# Editing a helical minibinder against a FAS1 domain-containing protein

The starting design was a 66-residue minibinder that laid two helices across a FAS1 domain-containing protein from Bacteroidota. All structures and outcomes described here were computed rather than measured.

Target sequence, possibly a single domain of the protein: MVSKDYLPANSSSFAAIKKSNMSNITQVINVDKSMRTLKKTVHASDLDQLLSSTGPFTFFAPSDLAFEKLEKGKVEQLLEPQNRAKLADLLNNHIVNGKILFSELKDGQKLTSINGKELLVSEKDGNILIGSIKILPRDAKISNGAMHLSDTVMV

Starting binder sequence: QRRRRRLEYAYEYLQEFIEWNIEFGDLSEEEFEKQLKQYMNHIKDVAKEVEEEEEEERRRKKKKKQ

Co-folded model of the target and the binder:
Amino acid sequence: MVSKDYLPANSSSFAAIKKSNMSNITQVINVDKSMRTLKKTVHASDLDQLLSSTGPFTFFAPSDLAFEKLEKGKVEQLLEPQNRAKLADLLNNHIVNGKILFSELKDGQKLTSINGKELLVSEKDGNILIGSIKILPRDAKISNGAMHLSDTVMV
Amino acid sequence: QRRRRRLEYAYEYLQEFIEWNIEFGDLSEEEFEKQLKQYMNHIKDVAKEVEEEEEEERRRKKKKKQ
Repeated sequence: MVSKDYLPANSSSFAAIKKSNMSNITQVINVDKSMRTLKKTVHASDLDQLLSSTGPFTFFAPSDLAFEKLEKGKVEQLLEPQNRAKLADLLNNHIVNGKILFSELKDGQKLTSINGKELLVSEKDGNILIGSIKILPRDAKISNGAMHLSDTVMV
Repeated sequence: QRRRRRLEYAYEYLQEFIEWNIEFGDLSEEEFEKQLKQYMNHIKDVAKEVEEEEEEERRRKKKKKQ
């Protein structure tokens, strides 16, 4: 009797991650349709190794729109090999040690990114802002931390 | 065209949030509704911005024809 090894082809959806019974930040970035440019930048900077590690981390992940707000050609420049360290430093602005769920973000709270950037949490017009940047929650069950969507790149 | 893309992103973000919570979510109903409101507010904000930009463009075109 031959075992049943065949499975239907799946899209790169969240369902594939759930079936693996694992979902770290890197795995989410690889499949989230809002983060296609982030996926490229995380791989180009080798930050995927950090974001796959034990953590815990909280990542305020820039959306595709966030990257589109940058100067024309900036993303392409950052993706050049000579800019790998600069790209990593930019992305590190968005990573905080610890697991911080959306409900735990409080007006007046101060966070520090892993590269030392101080980020003030504020609430304005019903929005939660981190360093004056609007965030949207993505903090479902992630094995090594939490993730939130940012509509602007933190520079 | 660029304005339409911004609203399309806002709807895509909502869709991804919903799919995310179906597959991975362990939020209480109350917390899910709070977070859903963040996405709905974002869509409303973007739609308002797009409408204002379209109105400004129509005013510029009207002045240009006079």

The binder's first helix ran from target L65 and E68, past S34 and S63, to a hydrophobic patch around F14. Its second helix crossed target L136 and P137 and formed a salt bridge with K134. Each round edited the running best, and edits were carried forward only when the prediction improved.

## Charged and polar contacts along both helices

Round 1 combined E19K with Q35M, and predicted affinity fell. Binder E19 had rested against target F14, whereas the lysine found no lasting partner. M35 touched target F102, P137 and D139 but could not replace the glutamine's hydrogen bond to D139. Either loss could have contributed.

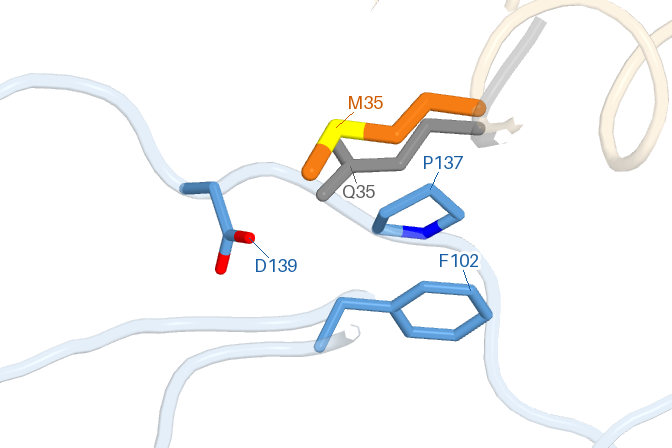
Q35M is shown with target F102, P137 and D139, with the old side chain in gray, the new one in orange and target residues in blue. The close-ups each come from a single predicted structure, whose polar contacts are dashed; only those that persist from model to model count as bonds in the text.

In round 2, E16R and D45Q were predicted to be damaging. Binder R16 turned a like-charge approach to target D32 into a salt bridge, but came close to target R138, so it may have exchanged one repulsion for another. Q45 replaced the salt bridge to target K134 with hydrogen bonds to N127 and K134.

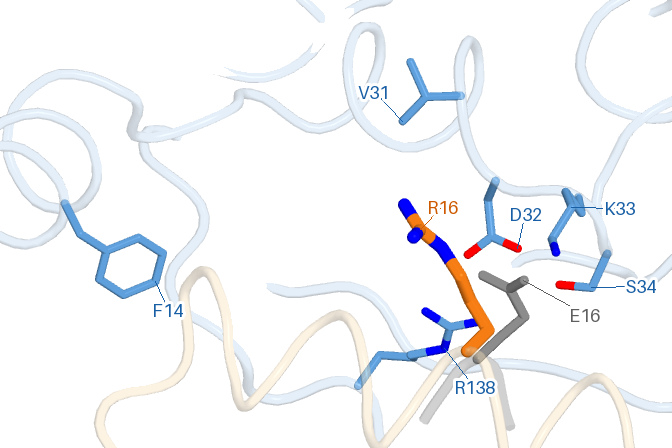
E16R is shown among target D32, K33, S34 and R138.

Round 3 introduced R5N and Y9W, leaving predicted affinity about the same. Binder N5 gave up the salt bridge to target E68. W9 covered target D64, L65 and E68 as the tyrosine had, without its hydrogen bond. These polar links to E68 appeared dispensable, although new contacts from binder E16 to target S34 and R138 may have compensated.

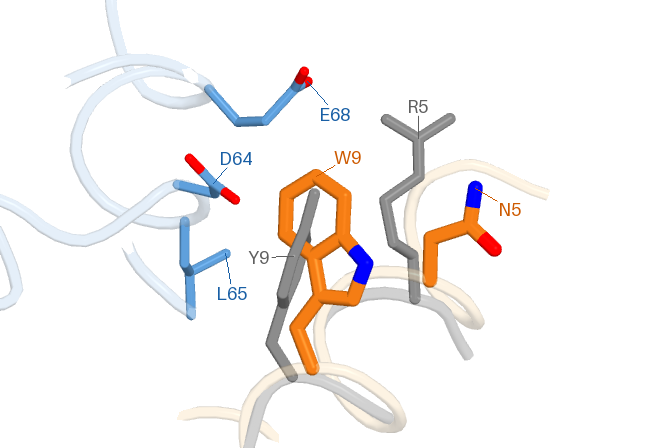
Y9W and R5N are shown beside target D64, L65 and E68.

## Around target P137

With R6V and Y39I in round 4, predicted affinity fell sharply. Binder R6 had lain against target L65, while Y39 had covered target L136 and P137 and hydrogen-bonded to the P137 backbone. The variant could not be placed reliably on the target. Both replacements are shorter and β-branched, and isoleucine has no hydroxyl, so lost reach and bonding were plausible causes.

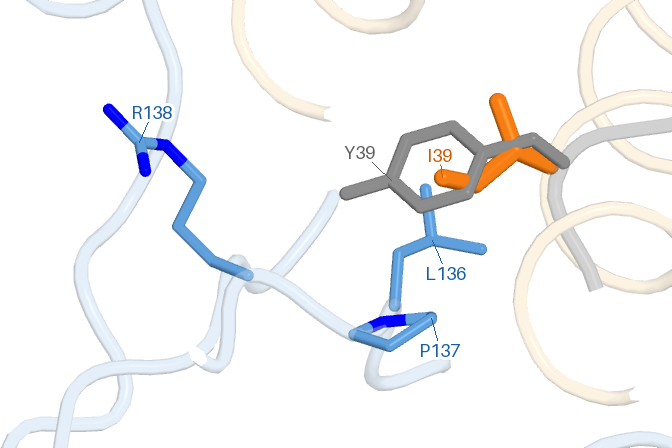
Y39I is shown with target L136, P137 and R138.

Round 5 paired F17P with E19V and was predicted to be severely damaging. Binder F17 had only grazed target P137 and R138, and E19 had touched target F14. No dependable binding arrangement emerged afterward. Proline lacks the backbone amide hydrogen that a helix needs and may have disrupted the first helix, but its effect was not separated from the valine's.

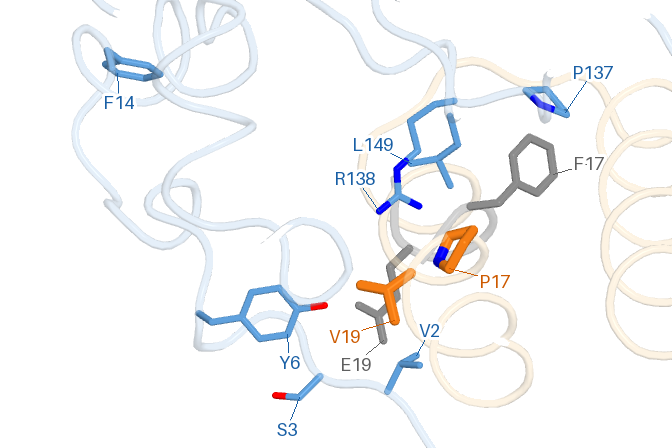
F17P and E19V are shown with target residues including F14, P137 and R138.

## The surface from target S63 to E68

Y9A and I22Y, in round 6, were predicted to be tolerated. Alanine removed the contacts of binder Y9 with target D64, L65 and E68, and position 22 stayed clear of the target before and after. The ring at position 9 thus seemed less important than its contacts suggested, though binder E16 again gained bonds to target S34 and R138.

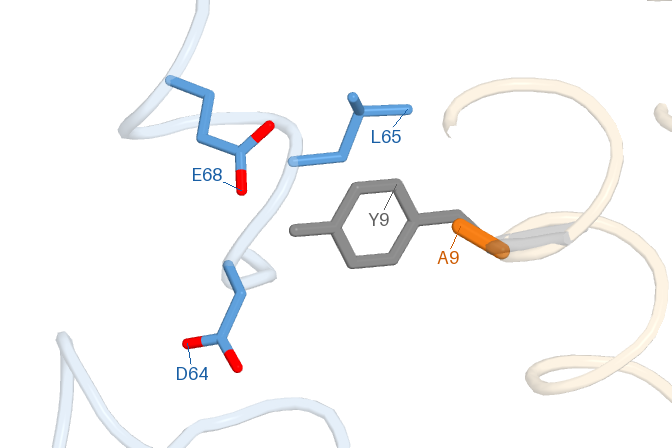
Y9A is shown beside target D64, L65 and E68.

Round 7 tested Y9F and E16N, and predicted affinity held steady. Binder F9 retained contact only with target L65. N16 replaced the like-charge approach to target D32 with a hydrogen bond and touched target F14. That relief may have been small, or offset by losses elsewhere.

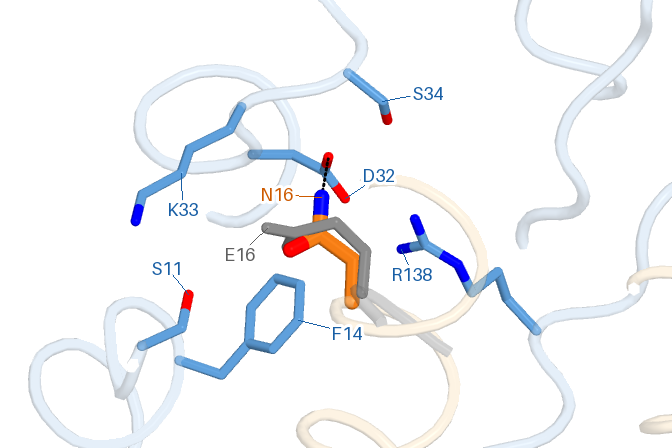
E16N is shown among target F14, D32, K33 and R138.

Y9N and E19T lowered predicted affinity in round 8. Binder N9 only brushed target L65 and E68, T19 lost contact with target F14, and the salt bridge from binder E12 to target R36 disappeared. Round 6 had tolerated losing both the ring and that bridge, which pointed tentatively to position 19 or to asparagine's poor fit in helices.

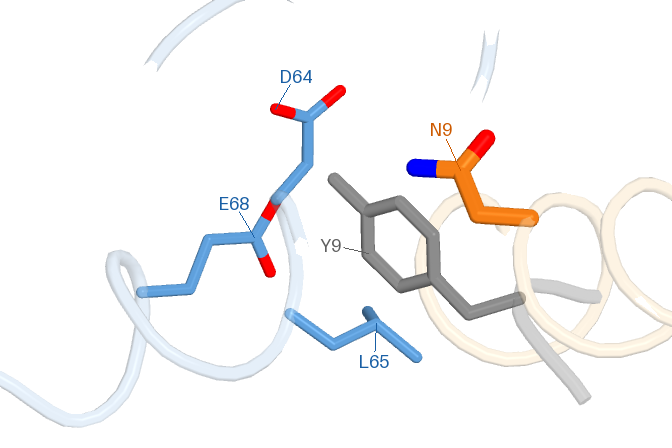
Y9N is shown beside target D64, L65 and E68.

Y13H and Q38Y raised predicted affinity in round 9. The smaller H13 kept the tyrosine's hydrogen bonds to target S63 and the L65 backbone and added one to S34, suiting this polar site. Binder Y38 traded a hydrogen bond to the target G126 backbone for ring contact with N127 and I128, while remaining against F102. Binder R2 also engaged target E68 and L70. Neither edit could be credited alone, and both entered the running best.

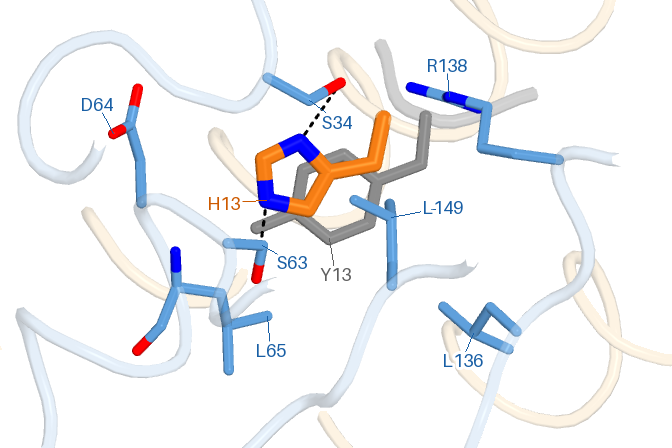
Y13H is shown among target S34, S63, D64, L65 and L149.

## The target strand around L136

Round 10 brought Y39W and E49V, with little change in predicted affinity. Binder W39 preserved contact with target L136 and P137 and the hydrogen bond to the P137 backbone, and it also reached L149. Another aromatic hydrogen-bond donor could apparently stand in for tyrosine. V49 lost only a marginal contact with target K134.

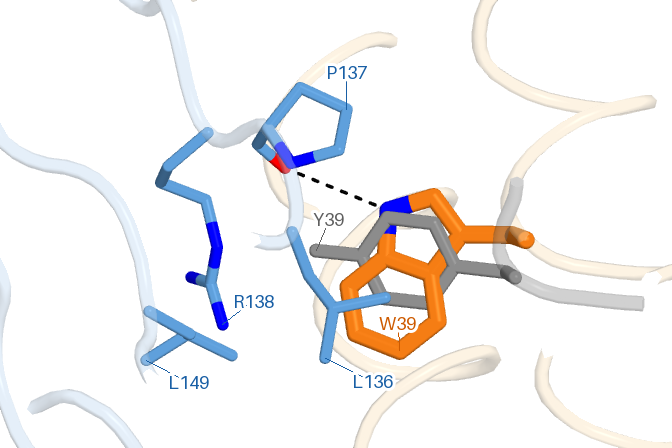
Y39W is shown with target L136, P137, R138 and L149.

After F24V and Y39Q in round 11, predicted affinity dropped. Binder F24 had no persistent contact in the running best, and valine merely skimmed target K18, A140 and K141. Q39 still touched target L136 and bonded to the P137 backbone, but no longer lay against the proline. The hydrogen bond alone may therefore have been insufficient, although binder H13 also lost bonds to target S34 and L65.

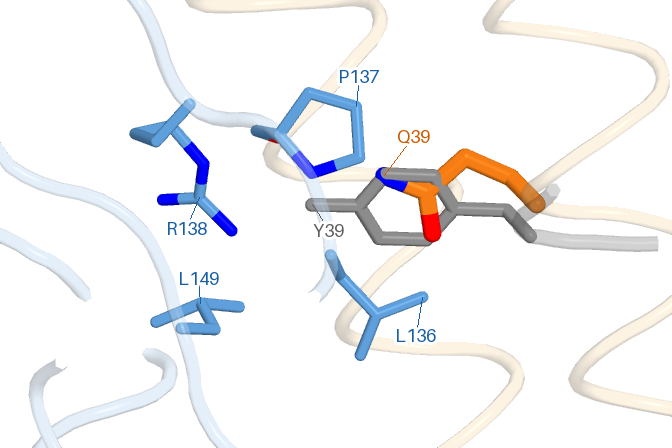
Y39Q is shown with target L136, P137, R138 and L149.

## The edges of the interface

The round 12 edits, R2E and E23L, were predicted to be damaging. Binder R2 had formed a salt bridge with target E68 and hydrogen bonds to the E68 and L70 backbones. Glutamate instead put a negative charge beside E68. L23 gained contact with target F14 and a backbone hydrogen bond to K18, so the charge reversal seemed the likelier cause.

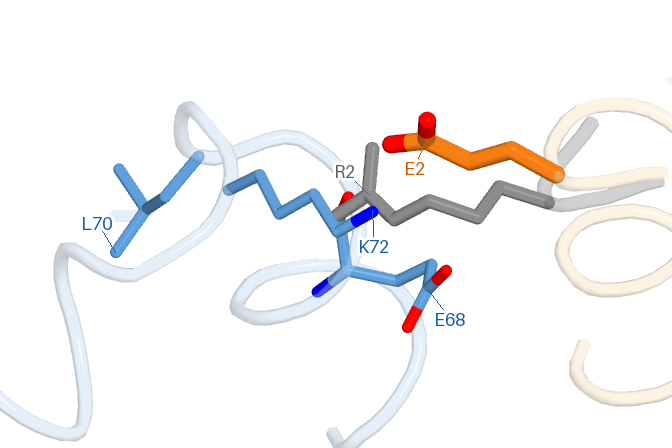
R2E is shown near target E68, L70 and K72.

Round 13 combined Y9R with H42Y and left predicted affinity essentially unchanged. Binder R9 formed a salt bridge with target E68 as binder R2 and R5 lost theirs, suggesting that the arginines competed for one partner. Y42 kept the histidine's contacts with target L136 and D151 and added K134, without evident net benefit.

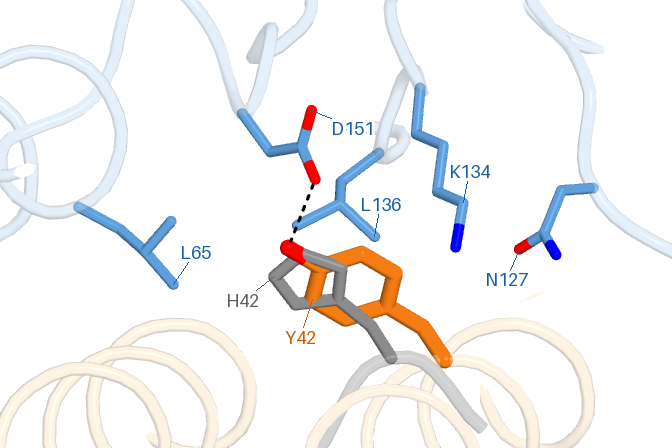
H42Y is shown among target N127, K134, L136 and D151.

The round 14 edits, R6W and F24M, were predicted to be advantageous. Binder W6 lay against target L65 and K69, where arginine had touched L65 and E68. M24 settled against target F14, I17 and K18, a patch that F24 had occupied at the start but not in the running best. A flexible methionine may have fitted it more easily, and binder W20 also regained target F14. The two contributions were not separated, and both edits were carried forward.

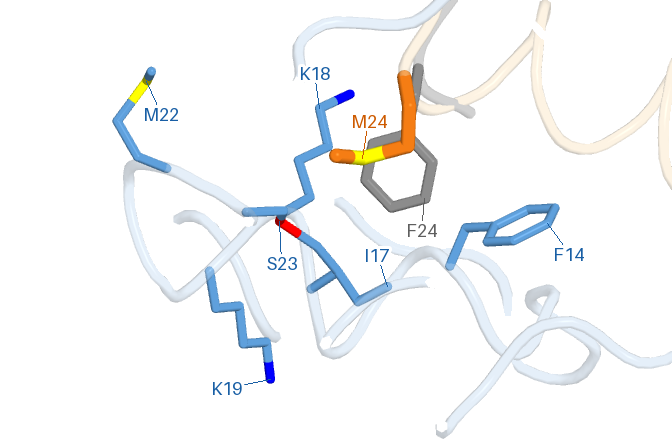
F24M is shown with target F14, I17 and K18.

Round 15 introduced D26W and Y39D, and predicted affinity fell steeply. Binder D26 had touched target K141 from the loop, while Y39 had engaged target L136, P137 and R138. The variant had no reliable placement. Substituting a short, charged side chain for a ring on a largely nonpolar surface was probably costly, though the bulkier loop residue may also have mattered.

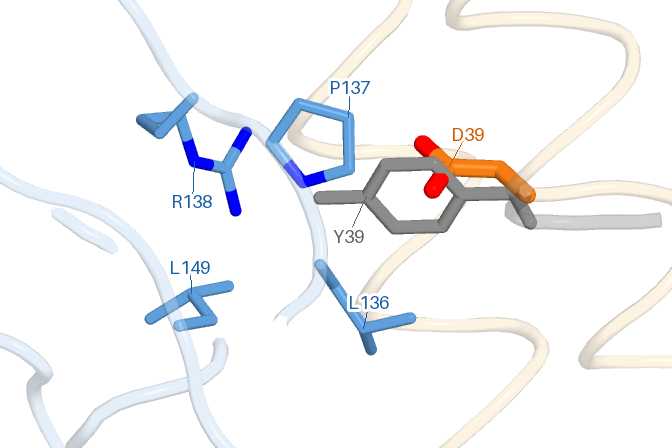
Y39D is shown with target L136, P137, R138 and L149.

## The face of the first helix

In round 16, E16D and W20M were predicted to be tolerated. Binder D16 remained near the like charge of target D32 but hydrogen-bonded to S34. M20 lost the tryptophan's contact with target V28 and its bond to the D139 backbone, yet lay against F14, R138, D139 and A140. Nonpolar coverage may have been enough there.

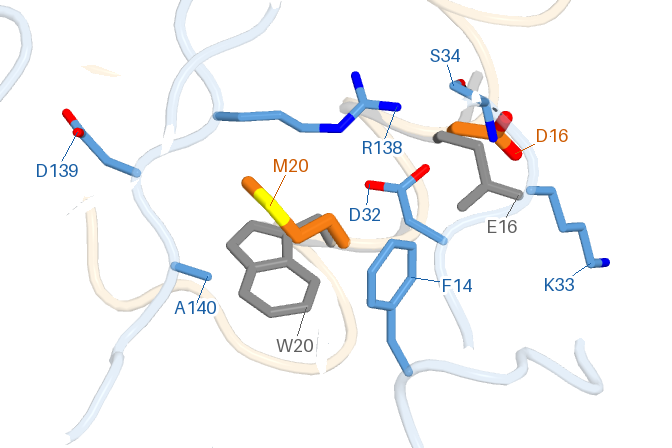
E16D and W20M are shown among target F14, D32, S34, R138 and A140.

Round 17 paired Y9W with E23P and produced a large fall in predicted affinity. Binder W9 still covered target D64, L65 and E68, whereas P23 lost the glutamate's contact with target F14 and its backbone hydrogen bond to K18. Binder W20 also left F14. Because Y9W had been tolerated in round 3, distortion of the helix by proline was the more likely explanation.

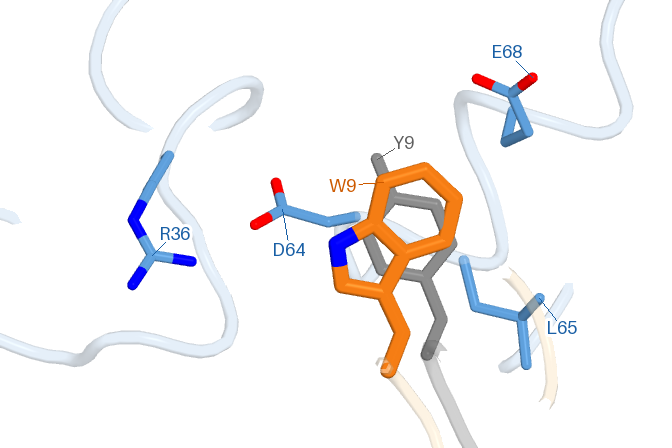
Y9W is shown beside target R36, D64, L65 and E68.

With W20M and N41Q in round 18, predicted affinity stayed level. Binder M20 sat as it had in round 16. Q41 touched target G126 but lost the asparagine's hydrogen bonds to N127 and the D125 and G126 backbones, suggesting that those bonds added little.

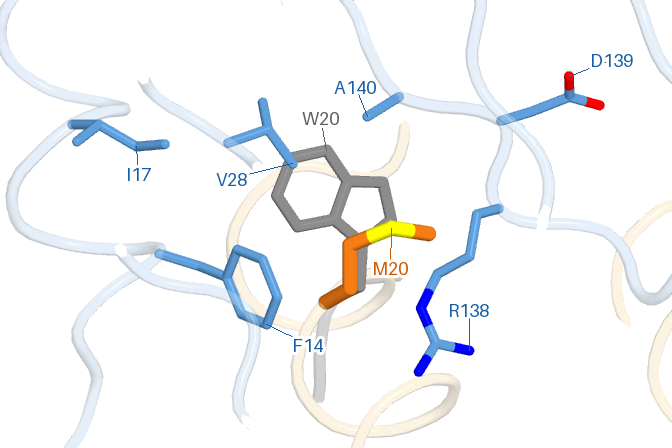
W20M is shown among target F14, V28, R138, D139 and A140.

Round 19 tested H13L and W20V, which made no appreciable difference to predicted affinity. Binder L13 fitted against target S34, S63 and L65 without the histidine's hydrogen bonds, and V20 touched only target R138. The contacts did not explain why so much could be given up.

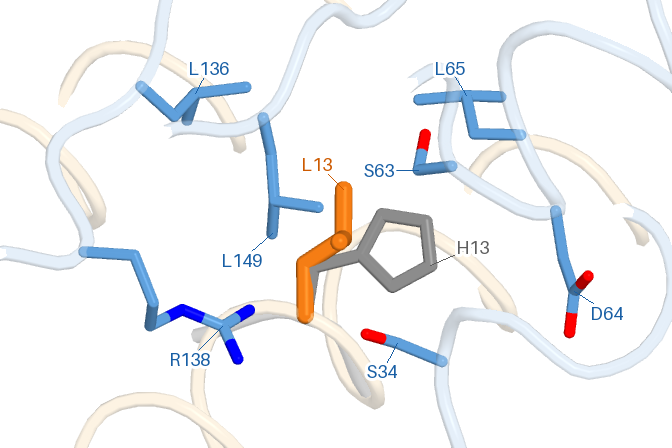
H13L is shown among target S34, S63, L65 and L149.

## The interface as a whole

The best design overall came from round 14 and carried R6W, Y13H, F24M and Q38Y. Its predicted affinity was far above that of the starting design, and its interface was modelled with confidence.

Final binder sequence: QRRRRWLEYAYEHLQEFIEWNIEMGDLSEEEFEKQLKYYMNHIKDVAKEVEEEEEEERRRKKKKKQ

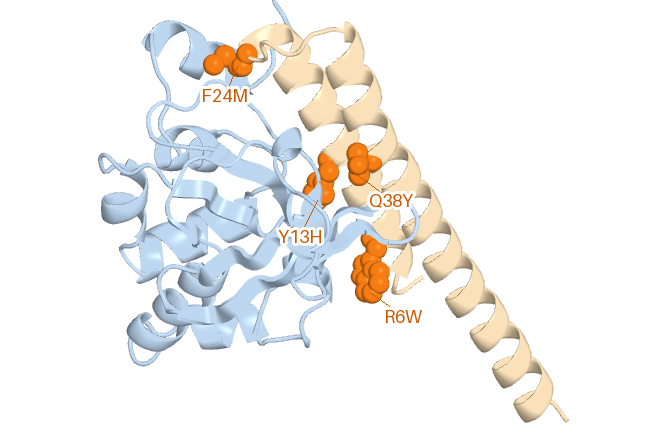
The final complex is shown with the target in pale blue, the binder in pale orange and the side chains that differ from the start as orange spheres.

The predictions favored an aromatic hydrogen-bond donor at binder position 39, over target L136 and P137. Tyrosine and tryptophan both served, while every pair containing isoleucine, glutamine or aspartate there fared worse. They also favored binder Y38 against target F102 and I128 together with a compact H13 beside target S34 and S63, although leucine was tolerated at 13. At the ends of the first helix, they preferred the combination of a large aromatic at position 6, against target L65 and K69, and a flexible hydrophobic side chain at 24, against target F14 and I17. Binder positions 9 and 20 accepted several substitutes.

Because edits came in pairs, the features to avoid remained inferences. Besides loss of the ring at binder position 39, the predictions disfavored proline in the first helix and an acidic residue beside target E68. Less clearly, they disfavored replacing binder E19, or placing arginine near target R138 while giving up the salt bridge from binder D45 to target K134.